# Fitting a nanobody to a CHAD domain

How does a binder grip a surface where oily side chains lie beside charged ones? Covering nonpolar groups is usually favorable, but covering a charge strips away water that a polar partner must replace. A site made of helices and an adjoining loop poses this problem on our target, a CHAD domain-containing protein from the Pseudomonas syringae group.

Target sequence: MQQRQGMLRGLRKTIEKRMDKQWSKLRVAIAEPGHDRHDLRLLIKRVRYAAEAYPELSHQPKNMQARLKAAQGELGDWHDHLQWLAQAAEQPDLAPCIAGWQIGIVRAERKAEASLKRLAKACF

The starting binder is a 116-residue nanobody: EVQLVESGGGLVQAGGSLRLSCAASGSILGYTQMGWYRQAPGKQRVVVASIWLSGITMYSNSVKGRFTISRDNAKNTVYLQMNSLKPEDTAVYYCWLRDFLKGNYWGQGTQVTVSS

This is the structural model for those sequences.
């Protein structure tokens, strides 16, 4: 009984430390001028999934989960536009879509940046 | 496939200004982020500034307020306006382009020397 409870406390602390480390990585990555946004999207997913798996261990501020979802969604939209433009580079019949998709990716990037700024504020 | 050609480096007195340019050519139909890194003698190459296709800019803390990054998307050219230069800014400056589908590309580097 007592040894099992001590083991569970040790596991809880280990999980909390991992979550704090992921948060610290995310905070630094958002501010890094050379950060790869593909990697940032993955890091946001890891933070979300950890918080969803261990909700009782989450020390998240109010609205944090919504901000994570928003940032992930906006980065996803940006990524989709990137893939569409890549396809257009390889397929001449998609050339008429390029101008619209170039406008779309710029808009998606601005939305993603706005959501990342909101997320960064929630982390402090 | 992607080539980066830098210009504008040189020797300047502290407090002076310099403008770096970098023209990208080749297969640049994907979405890109462009920027500048620098490497001081005996140190690691570190990011100075970056700019996205949308015009969103980010700066390292050491250059905020003194340096301005800009890009001309029609020419695939990135610029770095460096004002209020300090001896600590002395480094080889590398143009950098990240194609989010093809990876990172680097220029040959241009020397910036700031004398006291």
């Amino acid at each position: 009984m007592q040894q099992r409870q001590g083991m569970l406390r040790g596991l809880r602390k280990t999980i909390e430390k991992r979550m704090d480390k992921q948060w610290s990585k995310l905070r630094v990555a958002i501010a890094e001028p050379g950060h790869d946004r593909h990697d940032l999207r993955l890091l946001i997913k890891r933070v979300r999934y950890a918080a969803e798996a261990y909700p009782e261990l989450s020390h998240q501020p109010k609205n944090m989960q919504a901000r994570l979802k928003a940032a992930q969604g906006e980065l996803g939209d940006w990524h989709d536009h990137l893939q569409w433009l890549a396809q257009a580079a390889e397929q001449p019949d998609l050339a008429p879509c390029i101008a619209g998709w170039q406008i779309g990716i710029v808009r998606a990037e601005r939305k993603a940046e706005a959501s990342l700024k909101r997320l960064a504020k929630a982390c402090f | 496939e992607v080539q980066l050609v830098e210009s504008g480096g040189g020797l300047v007195q502290a407090g002076g200004s310099l403008r770096l340019s970098c023209a990208a050519s080749g297969s640049i139909l994907g979405y890109t982020q462009m920027g500048w890194y620098r490497q001081a003698p005996g140190k690691q190459r570190v990011v100075v500034a970056s700019i996205w296709l949308s015009g969103i800019t980010m700066y390292s803390n050491s250059v905020k307020g003194r340096f301005t990054i800009s890009r001309d998307n029609a020419k695939n050219t990135v610029y770095l306006q460096m004002n209020s230069l300090k001896p600590e800014d002395t480094a080889v400056y590398y143009c950098w382009l990240r194609d989010f589908l093809k990876g990172n590309y680097w220029g040959q580097g241009t020397q910036v020397t700031v004398s006291s």

Every structure and binding outcome here is computed, and none is measured. Numbering runs sequentially along each chain, with no antibody scheme, and CDR1 to CDR3 are the nanobody's binding loops. Each trial makes substitutions in the baseline, the best design so far.

## Trial 1: L53N and W96S

The binder's Leu53, in CDR2, grazes target Glu109, while its Trp96, in CDR3, has no steady contact. Can both become small and polar?

Prediction: The variant is far inferior by the score, with no reliable binding pose. The old contacts do not explain this, though either residue might support the nanobody's own structure.

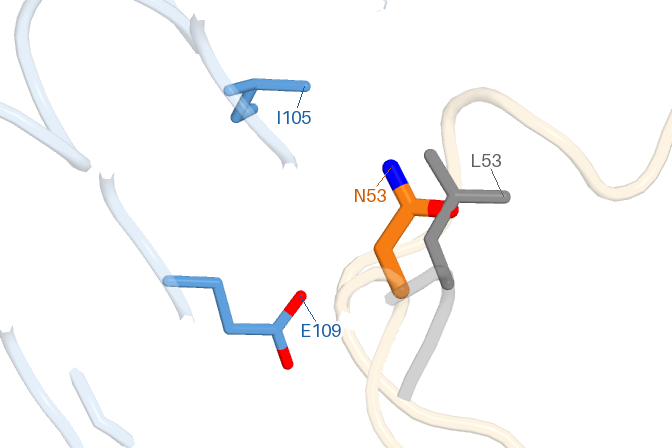
L53N overlaid on the earlier pose near Ile105 and Glu109, with the old side chain gray, the new one orange and target residues blue. Dashes in these pictures mark polar contacts in a single prediction; a bond that most other predictions lack is treated as absent in the text.

## Trial 2: S54V and Y59G

In CDR2, Ser54 hydrogen-bonds to target Glu109 and, through its backbone, to Glu109 and Arg110. Its neighbor Tyr59 only brushes target Pro33. What do valine and glycine do here?

Prediction: The predicted effect is strongly negative, and no dependable pose emerges. Valine lacks serine's hydroxyl, but removing the tyrosine ring could also be responsible.

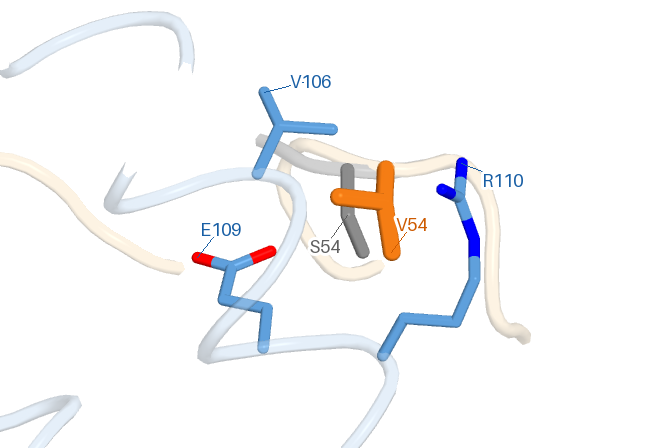
S54V beside target Val106, Glu109 and Arg110.

## Trial 3: L29M and S54K

The binder's Leu29, in CDR1, rests on target Ala89, and its Ser54 bonds to Glu109. How do longer side chains fare?

Prediction: Predicted affinity decreases sharply, and the model cannot place the binder with confidence. Lysine could complement Glu109 but may be crowded or repelled by target Arg110. Methionine's share is unknown.

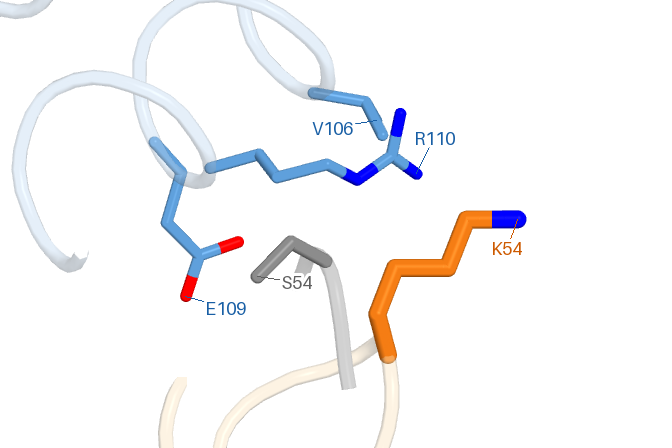
S54K with target Val106, Glu109 and Arg110.

## Trial 4: Y31L and R98G

Tyr31 in CDR1 lies against target Trp78, Leu82, Ile105 and Glu109, hydrogen-bonding to the last. Arg98 in CDR3 bonds to the backbone of target Gly34 and touches Asp36. What happens when both shrink?

Prediction: This design is inferior by the score. Neither new residue holds a steady contact, and CDR2 loses some of its own, although binder Leu29 and Leu101 reach target Ile98 and Gln83, respectively. Lost hydrogen bonds at either position could explain the decline.

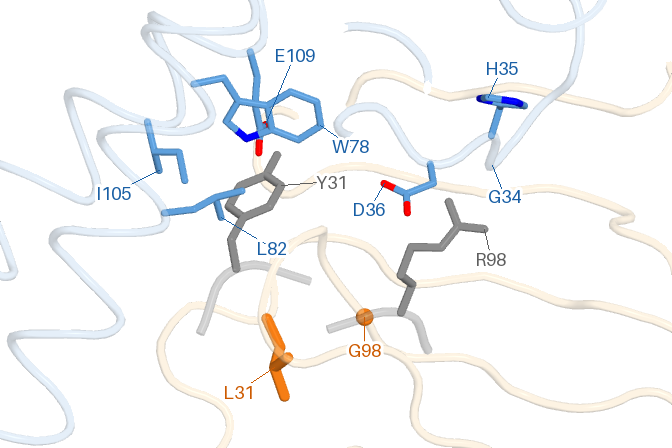
Y31L and R98G among target residues including Gly34, Asp36, Trp78 and Glu109.

## Trial 5: L53V and M58K

In CDR2, Leu53 skims target Glu109 and Met58 sits against Ala31 and Pro33. How does a shorter branch combine with a new positive charge?

Prediction: Predicted affinity increases, and this pair becomes the baseline. Val53 lightly touches target Val106 and Glu109. Lys58 lies along Pro33 and His35 and forms a salt bridge with Glu113. Lysine plausibly suits this spot because its hydrocarbon stem covers the proline while its tip reaches the acid, though valine may contribute too.

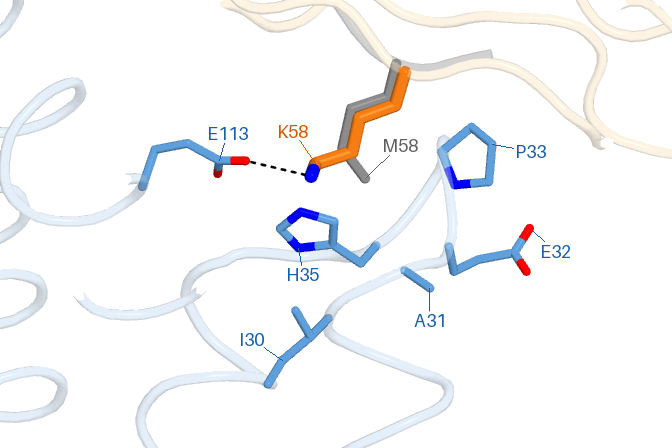
M58K near target Ala31, Pro33, His35 and Glu113.

## Trial 6: K58Q

The binder's Lys58 now spans target Pro33, His35 and Glu113. Can neutral glutamine take its place?

Prediction: The predicted effect is negative. Gln58 keeps Pro33 but loses His35 and the salt bridge, even as binder Tyr31 gains target Leu82. This lone substitution suggests that lysine's charge and reach matter.

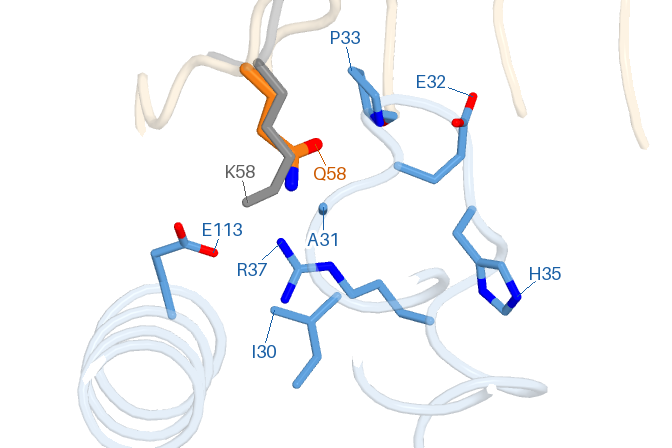
K58Q with target Pro33, His35, Arg37 and Glu113.

## Trial 7: R98K

The binder's Arg98 hydrogen-bonds to the backbone of target Gly34 and His35 and touches Asp36. Is lysine equivalent?

Prediction: The score is essentially unchanged, so arginine stays. Lys98 gives up the backbone bonds and forms a salt bridge with Asp36, apparently an even trade.

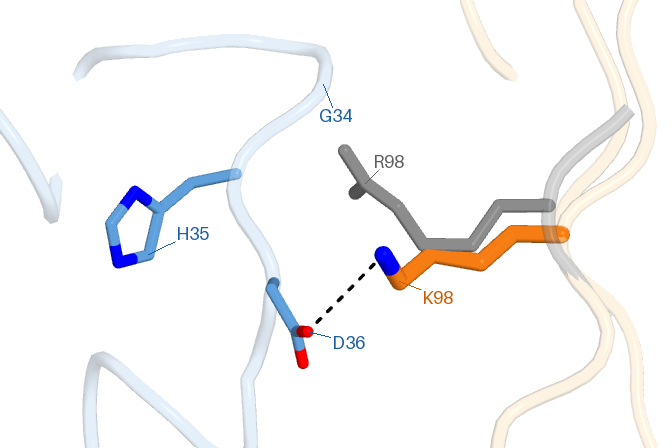
R98K beside target Gly34, His35 and Asp36.

## Trial 8: G30L

Gly30 in CDR1 has no side chain and no steady contact. What does leucine do there?

Prediction: The variant is superior by the score and is carried forward. Leu30 nestles against target Ala89 and Ile98, and its backbone hydrogen-bonds to Gln102. Covering this nonpolar patch is the likely benefit.

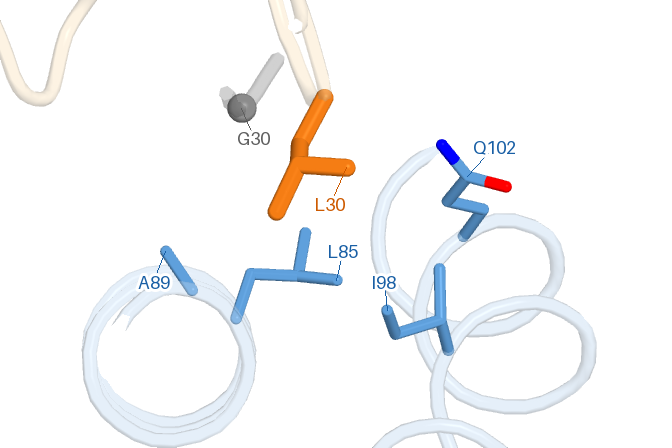
G30L near target Leu85, Ala89, Ile98 and Gln102, with the old binder overlaid on the new pose.

## Trial 9: S54D and I56T

In CDR2, Ser54 bonds to target Glu109 and Arg110, while Ile56 leans on Arg110 and Glu113. What if this stretch becomes more polar?

Prediction: Predicted affinity decreases greatly, leaving no trustworthy pose. Aspartate may repel Glu109, and threonine offers less nonpolar surface. Every replacement of Ser54 has fared badly, but always alongside another substitution, so its importance remains an inference.

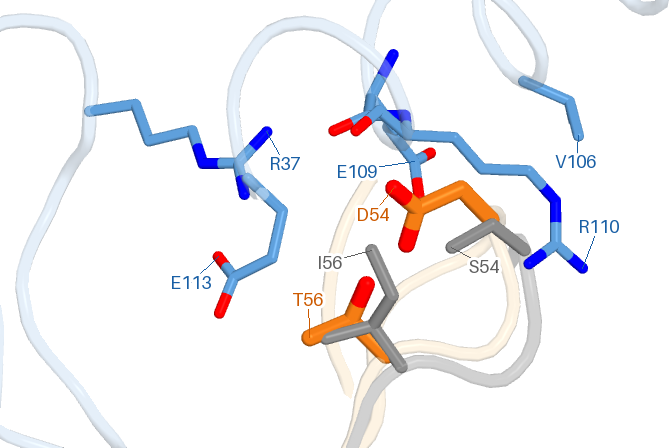
S54D and I56T overlaid on the earlier pose near target Glu109, Arg110 and Glu113.

## Trial 10: L101P

Leu101 in CDR3 touches target Ala86. How does the loop take a rigid proline?

Prediction: The predicted effect is neutral, and leucine remains. Pro101 makes no steady contact, but binder Phe100 picks up Ala86 and Arg98 gains a salt bridge with target Asp36, which may compensate.

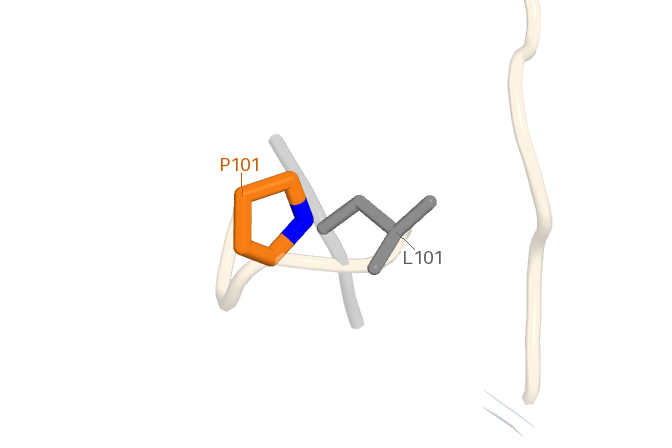
L101P, with the old binder overlaid on the new pose and no target residue near enough to draw.

## Trial 11: Y31L and F100Y

The binder's Tyr31 hydrogen-bonds to target Trp78 and Glu109 and touches Ile105. Its Phe100 rests on Trp78 and Leu82. What follows from removing one tyrosine and adding another?

Prediction: Predicted affinity holds about level, and the baseline stands. Leu31 again has no steady contact, while Tyr100 meets target His38, His79, Leu82 and Gln83 and hydrogen-bonds to His79. A gain may offset a loss, or Tyr31 may simply matter little.

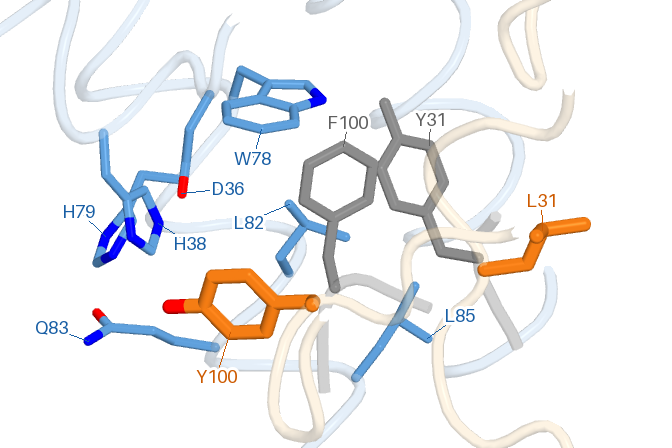
F100Y and Y31L with target residues including His38, Trp78, His79 and Leu82.

## Trial 12: W52G

Trp52 in CDR2 presses against target Arg37 and Glu109. What happens without its side chain?

Prediction: The predicted effect is positive, making this the new baseline. Gly52 hardly touches Glu109, but the binder's Val53 backbone now hydrogen-bonds to that glutamate, and its Arg98 forms a salt bridge with target Asp36. The bulky ring may have kept these polar partners from settling together.

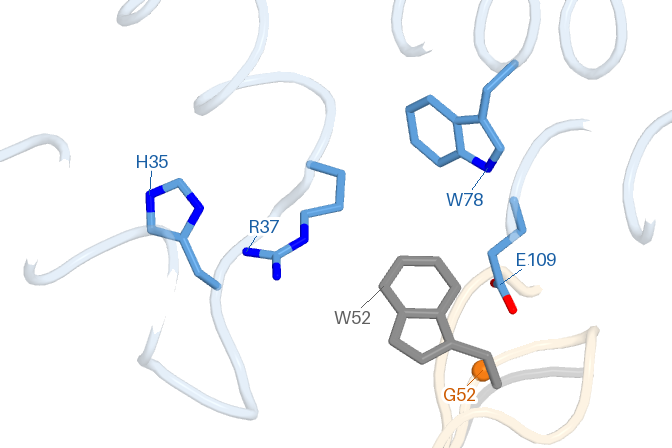
W52G near target His35, Arg37, Trp78 and Glu109.

## Trial 13: S50K

Ser50 in CDR2 hydrogen-bonds to the backbone of target Pro33. Can lysine serve instead?

Prediction: By the score the variant is far inferior, and it has no convincing pose. Serine's short reach probably fits a tight space against the target loop where a long, charged chain cannot go.

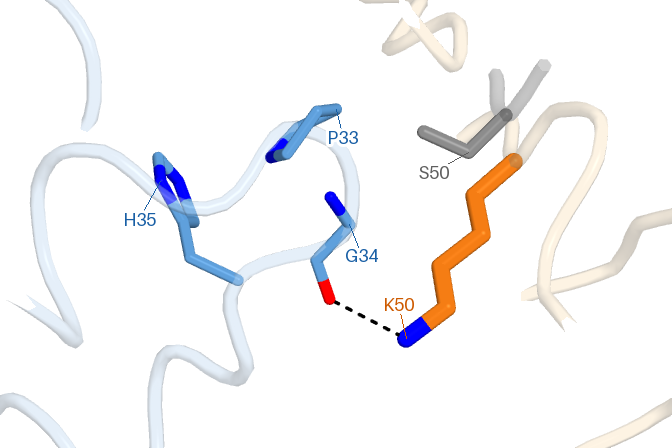
S50K beside target Pro33, Gly34 and His35.

## Trial 14: L29I and L30G

In the current pose, binder Leu29 touches target Leu85, and binder Leu30 covers Leu85 and Ala86. What if the first becomes isoleucine and the second returns to glycine?

Prediction: Predicted affinity decreases. Ile29 shifts to target Ala89 and Gly30 just grazes Leu82, although binder Val53 adds packing on Ile105 and Glu109. The result fits the earlier benefit of Leu30, though isoleucine could share the blame.

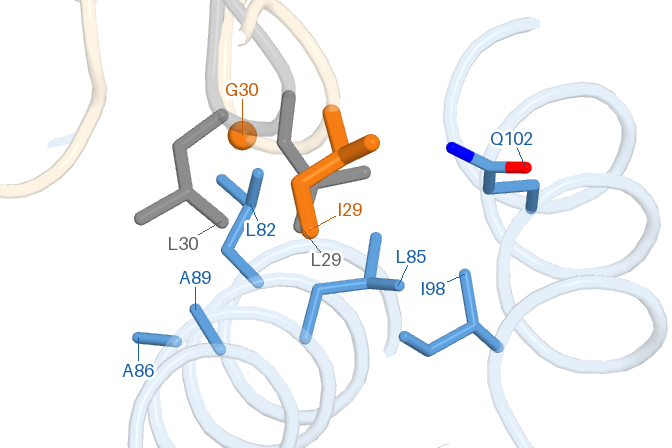
L29I and L30G with target Leu82, Leu85, Ala86 and Ala89.

## Trial 15: G103S

Gly103 in CDR3 makes no steady contact. Does a small side chain matter here?

Prediction: The predicted effect is large and negative. Ser103 makes no steady contact either. Binder Val53 gains packing, but Leu30 loses target Ala86, Arg98 its bond to Gly34, and Phe100 its contact with His79. Glycine may permit a backbone shape that positions CDR3.

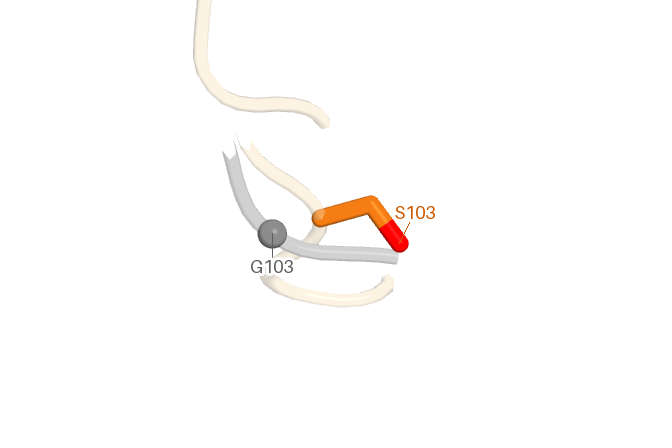
G103S, with the old binder overlaid on the new pose and no target residue within drawing range.

## Trial 16: L30M and T32R

In CDR1, Leu30 covers target Leu85 and Ala86, and Thr32 sits against Trp78 and Leu82. How do longer residues fit?

Prediction: Predicted affinity decreases steeply. Met30 only brushes target Gln102, Arg32 finds no steady partner, and binder Ser50 switches its bond from Pro33 to Gly34. Arginine seems ill suited to this nonpolar surface, but its effect cannot be separated from methionine's.

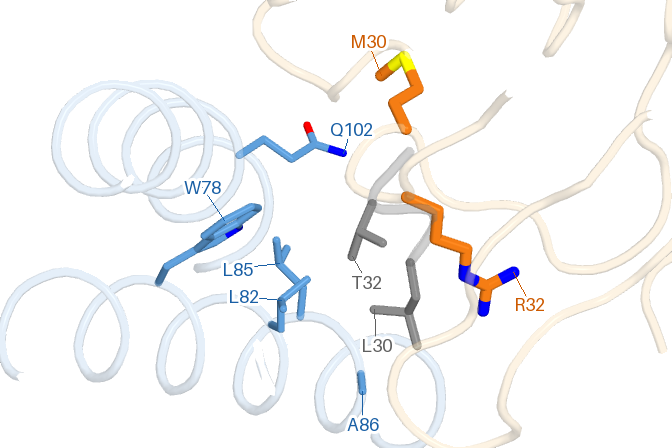
T32R and L30M near target Trp78, Leu82, Leu85 and Gln102.

## Trial 17: G52H and R98H

The binder's Gly52 lightly touches target Glu109. Its Arg98 bonds to the Gly34 and His35 backbone and pairs with Asp36. Can histidine fill both positions?

Prediction: This variant is far inferior by the score, and its pose is unresolved. His52 may restore unwelcome bulk, while His98, shorter than arginine and usually neutral, may fail to pair with Asp36.

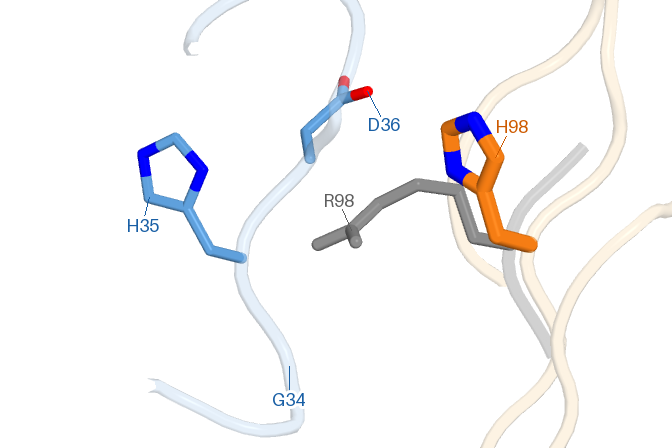
R98H overlaid on the earlier pose beside target Gly34, His35 and Asp36.

## The resulting design

The best design comes from trial 12 and carries G30L, W52G, L53V and M58K. It is far superior to the start by the score, with a confidently predicted interface.

Final sequence: EVQLVESGGGLVQAGGSLRLSCAASGSILLYTQMGWYRQAPGKQRVVVASIGVSGITKYSNSVKGRFTISRDNAKNTVYLQMNSLKPEDTAVYYCWLRDFLKGNYWGQGTQVTVSS

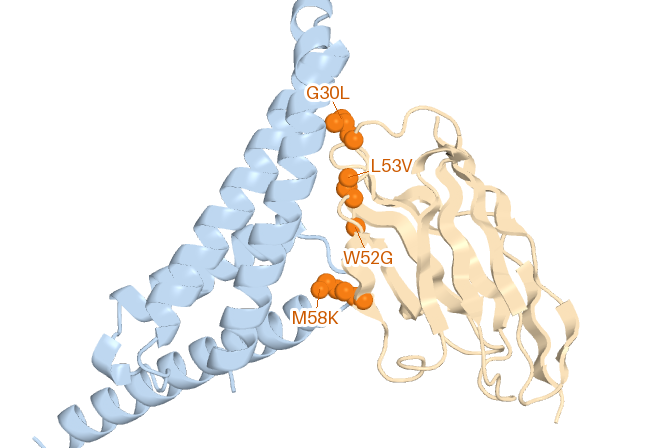
The final complex, with the target pale blue, the binder pale orange and side chains that differ from the start as orange spheres.

## What this target wants

On the helical face formed by target Trp78, Leu82, Leu85 and Ala86, the predictions favor uncharged packing. Leucine at binder position 30 has the clearest support, accompanied by Leu29, Thr32 and an aromatic ring at 100. Position 101 is more forgiving.

Along the target's Pro33 to Asp36 loop, they favor a small hydrogen-bonding serine at binder position 50 and a long positive residue at 98, either arginine or lysine. Near target Glu109 and Glu113, the preferred binder has glycine at 52, backbone bonding from Val53, a hydroxyl from Ser54, packing from Ile56 and a lysine at 58 for the salt bridge.

The predictions argue against bulk at binder positions 50 and 52, losing the charge at 58, and replacing Gly103. Less certainly, because the evidence comes from paired substitutions, they also discourage replacing Ser54, putting arginine at 32, or removing the positive charge at 98.